The target is the RQC P-site tRNA stabilizing factor from Eubacterium.

Target sequence: MRVDKFLKNARLIKRRTVGKAACDGGRIMINGKEAKPGSRLKVGDILTIAYGDGEQKIEVLELLEHAPKDKATEMYREL

Starting nanobody, numbered sequentially along the chain: QVQLQESGGGLVQPGSSLRLSCAASGFTFSNYYMHWVRQAPGKGPEWVSSISKQGSFTNYATSVKGRFSISRDNPSKTLYLQMNSLRPEDSAVYYCAATENFFTNVLTDPDAYRGQGTQVTVSS

Backbone model:
């Protein structure tokens, strides 16, 4: 699953274009490497998301192609 | 029905501490980023602090960093703001807010849930 689609399906962003902009701005890392919008994720990958002067880390738990609102937070855990 | 109810405001002297609470109902609290926003008379709203859905990440406005501490208790569906070393410029109505998404502006997001606010007044 592409990282921008994952971020949208997990309800971390509203639209994939927001995820693309975050990647292009160097704000998204996958396993310590800067992500491109088309970067693919697998279960167990660690995403680092830059936010102001800090960062949020999450682990990918599940790659749901169709995530209902109540299932979106099951796709990851905060580290 | 969604409800956010703030409490713990009051009139205090400079240097005092207050602890604000926000009780949430009508939505799955643990699925939301939580925020504190404040608005002083005659001024626009100001973001104060945010906390991630599971509480592992917190962020603060420069004006309150080191003095304020945000926390949440997901089992009790309650958000908190510990305010230490209060200053007259901290006087405002304090609102809690909830957003589902990470990259959003809580001040302008039309989908954000917002409470009715609690007044904090810091005066000698």
């Amino acid at each position: 699953m592409r990282v921008d689609k994952f971020l949208k399906n997990a309800r971390l962003i509203k639209r994939r274009t927001v995820g693309k902009a975050a990647c292009d701005g160097g704000r998204i890392m996958i396993n310590g490497k800067e992500a491109k919008p088309g970067s693919r994720l697998k279960v167990g990958d660690i995403l680092t998301i830059a936010y102001g002067d800090g960062e949020q880390k999450i682990e990918v738990l599940e790659l749901l192609e169709h995530a209902p609102k109540d299932k979106a937070t099951e796709m990851y855990r905060e580290l | 029905q969604v409800q956010l109810q703030e409490s713990g405001g009051g009139l205090v002297q400079p240097g005092s501490s207050l602890r604000l609470s926000c009780a949430a109902s009508g939505f799955t609290f643990s699925n939301y980023y939580m925020h504190w926003v404040r608005q002083a008379p005659g001024k626009g709203p100001e973001w104060v602090s945010s906390i991630s859905k599971q509480g592992s990440f917190t962020n603060y406005a420069t004006s309150v960093k080191g003095r304020f501490s945000i926390s949440r208790d997901n089992p009790s569906k309650t958000l908190y703001l510990q305010m230490n070393s209060l200053r007259p410029e901290d006087s405002a109505v304090y609102y809690c807010a909830a957003t589902e998404n990470f990259f959003t502006n809580v001040l302008t997001d039309p989908d954000a849930y917002r409470g009715q606010g609690t007044q904090v007044t810091v005066s000698s």

All structures and binding effects described here come from computation, and none has been measured.

## Candidate 1: Ser52Arg

Ser52, in the binder's CDR2 loop, forms a hydrogen bond with target Glu78. With arginine in its place, the candidate is predicted to bind far worse than the starting design, which remains the current lead. No reliable binding geometry emerges. Arginine could in principle pair with glutamate, but it is probably too long for a site that serine already spans.

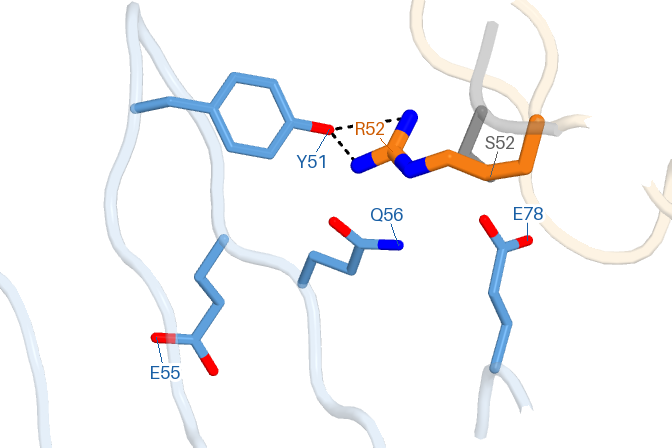
Ser52Arg, with the old side chain in gray, the new one in orange, and target Tyr51, Glu55, Gln56 and Glu78 in blue. The close-ups each come from a single predicted structure, whose polar contacts are dashed; the discussion ignores those that don't recur across predictions.

## Candidate 2: Ser52Asn

Ser52Asn replaces the same partner of target Glu78 with a small, neutral amide. This candidate is also predicted to bind far worse, and its placement on the target is uncertain. The ability to donate a hydrogen bond seems insufficient here without the compact size and geometry of serine.

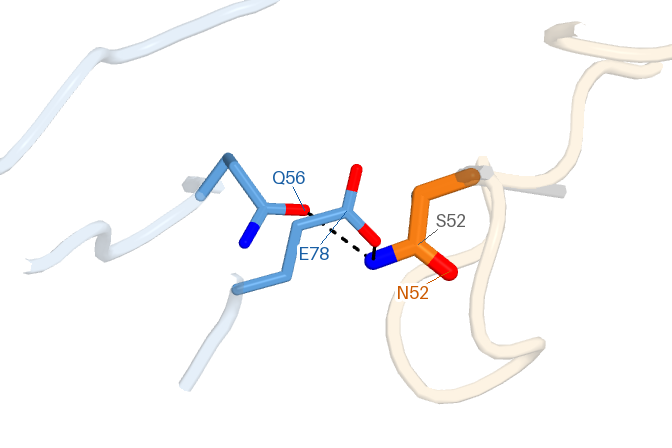
Ser52Asn beside target Gln56 and Glu78.

## Candidate 3: Asp109Trp

In the binder's CDR3, Asp109 makes a salt bridge with target Lys14. Substituting tryptophan gives worse predicted binding, and the lead is unchanged. The new contacts cannot be assigned with confidence, but a bulky, neutral indole offers the lysine no countercharge, which may account for the loss.

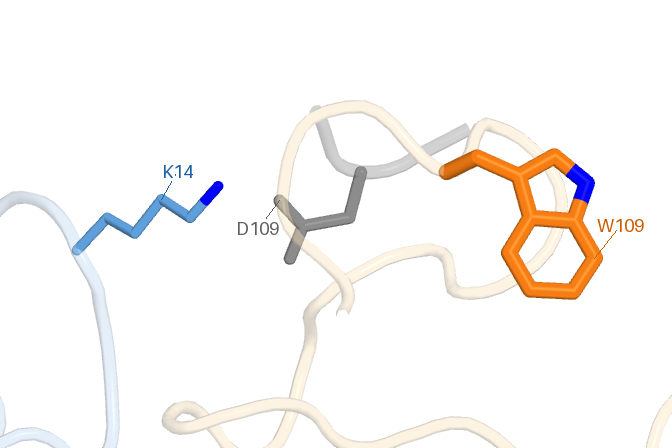
Asp109Trp superimposed on the earlier design's pose, with target Lys14.

## Candidate 4: Glu100Arg

Glu100Arg reverses the charge of a CDR3 residue that rests against target Arg11 and Lys69 and forms a salt bridge with the former. The candidate is predicted to bind much worse and is dropped. Although the complex is poorly defined, repulsion is a likely cause, since the substitution puts a positive charge beside two basic target residues.

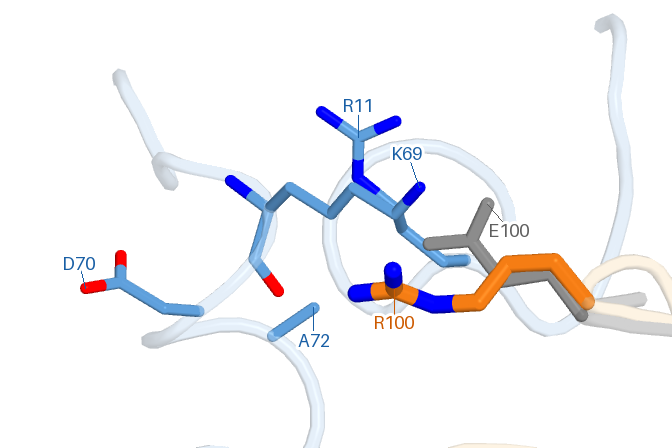
Glu100Arg overlaid on the earlier design's pose, with target Arg11, Lys69, Asp70 and Ala72.

## Candidate 5: Phe102Pro

Binder Phe102, in CDR3, lies against target Leu12, Ile49 and Tyr51, and its backbone hydrogen-bonds to that of Leu12. Proline at this position makes predicted binding far worse, leaving no dependable model of the complex. Proline lacks both the aromatic ring and the backbone NH, and it restricts the loop's shape. Any of these differences could contribute.

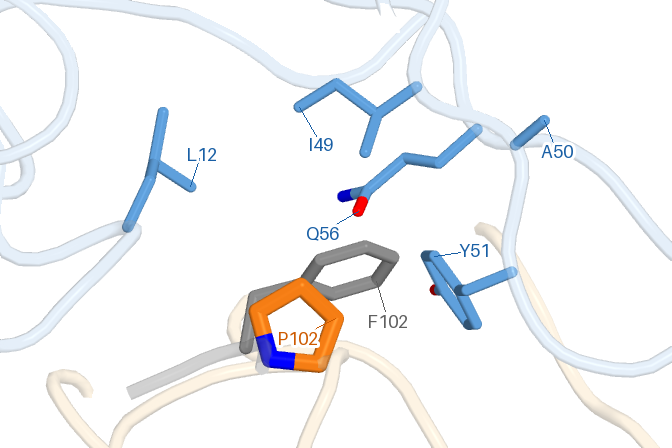
Phe102Pro among target Leu12, Ile49, Ala50, Tyr51 and Gln56.

## Candidate 6: Gly55Arg

Gly55Arg adds a long, basic side chain at a CDR2 position that only grazes target Glu78. The candidate is predicted to bind better and becomes the current lead.

Arg55 itself still makes little contact with Glu78. Elsewhere, binder Phe102 gains packing against target Ala50, while binder Phe57 loses its packing against target Gln56. The contacts do not clearly explain the gain, though longer-range attraction to the glutamate or a shift in the loop is possible.

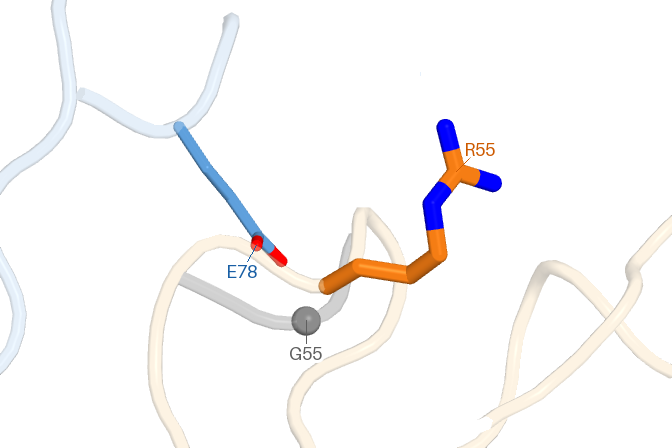
Gly55Arg near target Glu78.

## Candidate 7: Gln54Tyr

Gln54 of the binder's CDR2 sits against target Glu78 and shares hydrogen bonds with it that involve the backbone of each residue. When tyrosine replaces it, the candidate is predicted to bind far worse than the Arg55 lead. Its binding geometry is unresolved. A rigid ring may be unable to follow the path taken by the flexible glutamine.

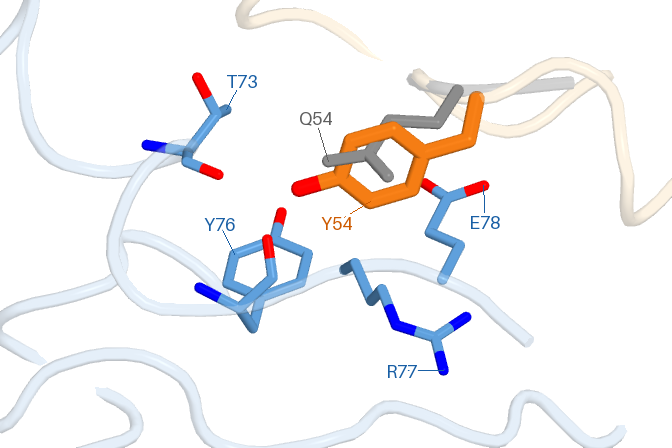
Gln54Tyr placed on the earlier design's pose, with target Thr73, Tyr76, Arg77 and Glu78.

## Candidate 8: Phe57Tyr

Phe57Tyr adds a hydroxyl to a CDR2 ring that, in the current lead, lies over target Gly54 and Glu55. Predicted binding is better, so the lead now carries both Arg55 and Tyr57.

The tyrosine keeps those contacts and also reaches target Gln56. Binder Tyr33 gains packing against Gln56 too, and binder Phe103 against target Ile28. A plausible reading is that the ring preserves the existing fit while its hydroxyl suits this polar stretch of the target.

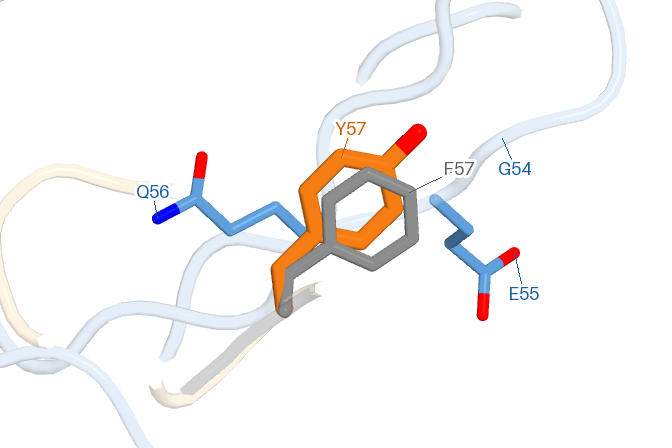
Phe57Tyr with target Gly54, Glu55 and Gln56.

## Candidate 9: Ser52Arg

Ser52Arg is now made in the lead carrying Arg55 and Tyr57, where the serine still hydrogen-bonds to target Glu78. Once again the candidate is predicted to bind far worse, with no trustworthy arrangement of the two proteins. The nearby substitutions apparently do nothing to make room for a large residue here.

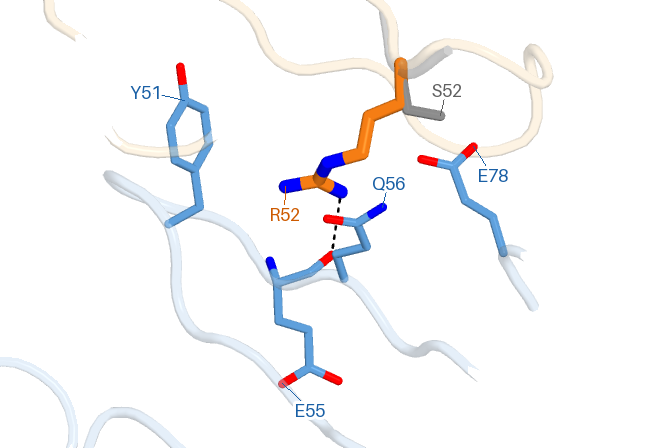
Ser52Arg amid target Tyr51, Glu55, Gln56 and Glu78.

## Candidate 10: Gln54Met

Gln54Met exchanges the binder glutamine that contacts and hydrogen-bonds to target Glu78 for a nonpolar residue of similar length. It is predicted to bind worse and is not kept.

Met54 retains a backbone hydrogen bond to Glu78 and lies along target Thr73, Tyr76, Arg77 and Glu78, while binder Phe103 gains contact with target Ala50. The hydrogen bond to the backbone of Glu78 disappears. Methionine seems to fit the space, but its packing probably cannot make up for the missing amide.

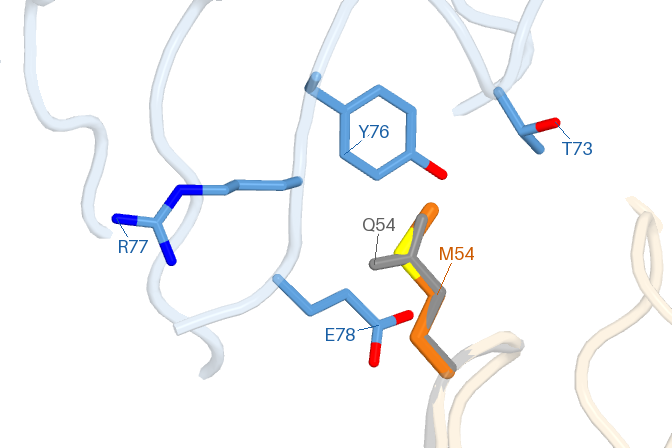
Gln54Met alongside target Thr73, Tyr76, Arg77 and Glu78.

## Candidate 11: Gln54Asp

Gln54Asp puts a shorter, acidic residue at the same contact with target Glu78. The prediction is for much worse binding than the current lead, and the new contacts are uncertain. Aspartate has less reach and no side-chain hydrogen bond donor, and its charge may also repel the glutamate.

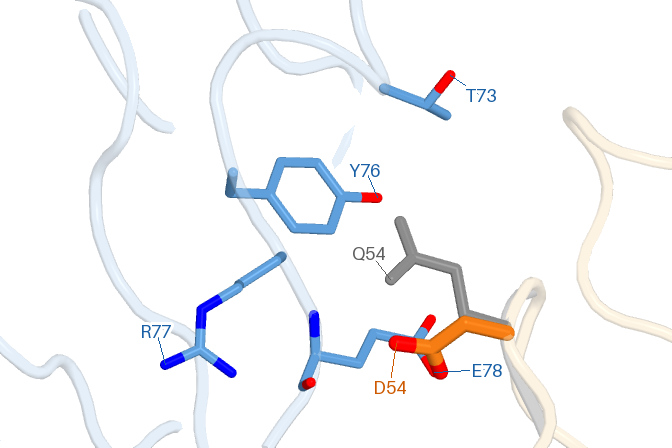
Gln54Asp superimposed on the earlier design's pose, with target Thr73, Tyr76, Arg77 and Glu78.

## Candidate 12: Thr104Trp

Binder Thr104, in CDR3, makes only glancing contact with target Tyr51. Enlarging it to tryptophan gives a candidate predicted to bind far worse, so threonine stays.

Trp104 does settle against Tyr51, as does binder Tyr57, and binder Asn31 and Phe102 gain packing with target Thr73 and Leu12, respectively. However, binder Tyr33 loses its packing with target Leu12 and Gln56, and binder Ser56 loses a hydrogen bond to the backbone of target Leu79. The large ring may win its local contact by disturbing the fit elsewhere.

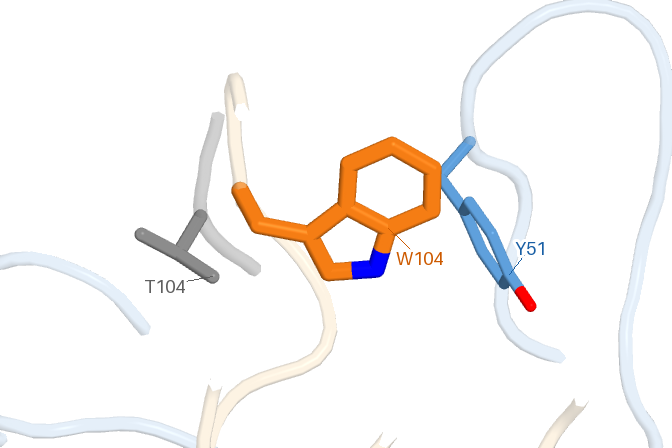
Thr104Trp next to target Tyr51.

## Candidate 13: Gln54Asn

Gln54Asn keeps the amide of the binder residue that hydrogen-bonds to target Glu78 but shortens its side chain by one methylene. This candidate is predicted to bind far worse and has no well-defined bound position. Taken together, the variants suggest that position 54 needs both flexible reach and an amide. Methionine, which preserves the reach, loses least.

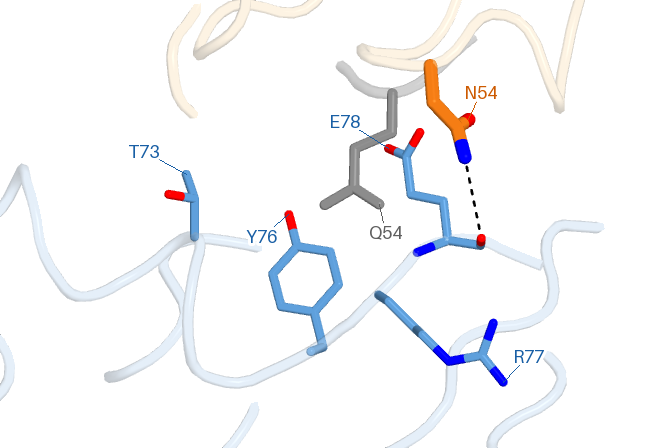
Gln54Asn with target Thr73, Tyr76, Arg77 and Glu78.

## Candidate 14: Asn59Arg

Asn59, in the binder's CDR2, forms a hydrogen bond with target Asp53. With arginine here, the candidate is predicted to bind better and takes over as the current lead, retaining Arg55 and Tyr57.

The hydrogen bond becomes a salt bridge, a likely source of the gain, although other contacts shift as well. Binder Asn31 and Gln54 gain hydrogen bonds to the backbones of target Lys69 and Tyr76, respectively, and Gln54 now leans on target Arg77. Binder Ser56 and Phe103 lose their respective hydrogen bonds to the backbones of target Leu79 and Leu12, and binder Tyr57 no longer rests on target Gly54.

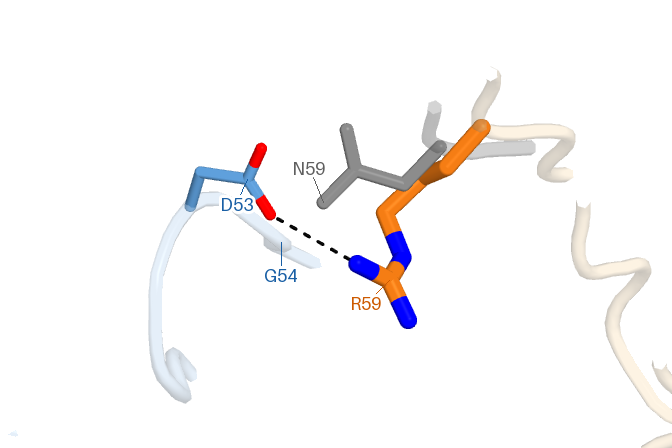
Asn59Arg beside target Asp53 and Gly54.

## Candidate 15: Asp111Thr

Asp111Thr neutralizes a CDR3 residue that forms a salt bridge with target Lys14. Predicted binding becomes far worse, and the lead stands. The complex cannot be modelled with confidence, but loss of the charge pair is the simplest explanation, since a threonine hydroxyl is a poor substitute for a carboxylate.

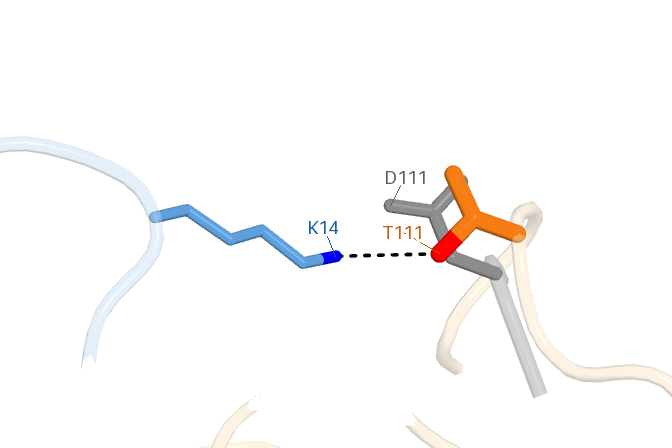
Asp111Thr near target Lys14.

## Candidate 16: Asn105Ile

Asn105Ile introduces a branched, hydrophobic side chain at a CDR3 position that just brushes target Tyr51. The candidate is predicted to bind much worse.

Ile105 remains at the margin of Tyr51, while binder Tyr33 and Asn101 both lose their packing against target Leu12. The local contact does not explain the result. Asparagine may instead help CDR3 hold a shape on which other contacts depend.

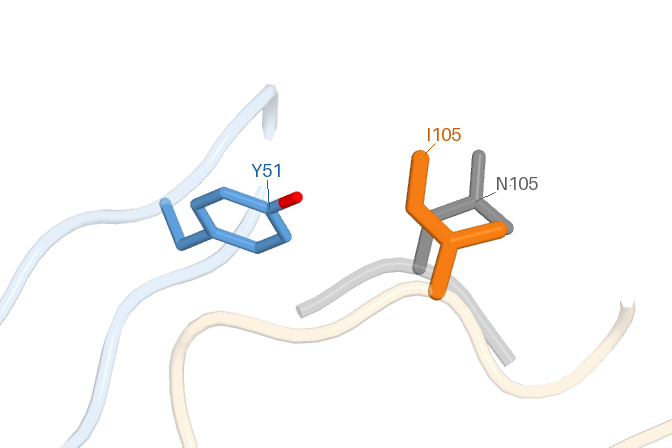
Asn105Ile with target Tyr51.

## The final design and what the target favors

The best design is candidate 14, which combines Gly55Arg, Phe57Tyr and Asn59Arg, all in CDR2. It is predicted to bind far better than the starting nanobody, and its interface is modelled with confidence.

Final sequence: QVQLQESGGGLVQPGSSLRLSCAASGFTFSNYYMHWVRQAPGKGPEWVSSISKQRSYTRYATSVKGRFSISRDNPSKTLYLQMNSLRPEDSAVYYCAATENFFTNVLTDPDAYRGQGTQVTVSS

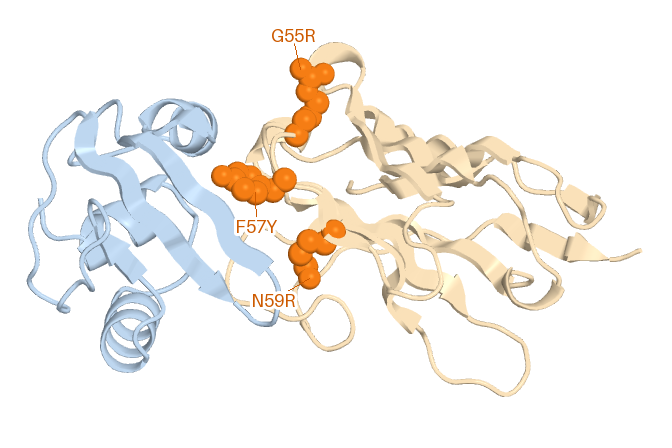
The whole final complex, with the target in pale blue, the binder in pale orange, and the side chains that differ from the start as orange spheres.

The predictions favor an aromatic core in CDR3. Binder Phe102 lies against target Ile49, Ala50, Tyr51 and Gln56 and pairs its backbone with that of Leu12. Binder Phe103 covers target Ile13, Val18, Ala22, Arg27, Ile28 and Tyr51, although no substitution tests its contribution.

Around this core, the predictions favor complementary charges: binder Glu100 for target Arg11, binder Asp111 for target Lys14, and binder Arg59 for target Asp53. Aspartate is also preferred to tryptophan at binder position 109, even though its salt bridge is not among the final contacts.

Near target Glu78, the modelled preference is for precise hydrogen bonding, with a small serine at binder position 52 and a full-length glutamine at 54, supported by Ser56. Arginine is favored over glycine at 55. Tyrosine is favored at 57, where in the final complex it hydrogen-bonds to the backbones of target Lys57 and Leu79.

The predictions argue against enlarging binder Ser52, changing the length or amide of Gln54, removing the negative charges at 100, 109 and 111, or placing proline at 102. They also disfavor tryptophan at 104 and isoleucine at 105, where light contact with the target does not appear to mean room for a larger or more hydrophobic side chain.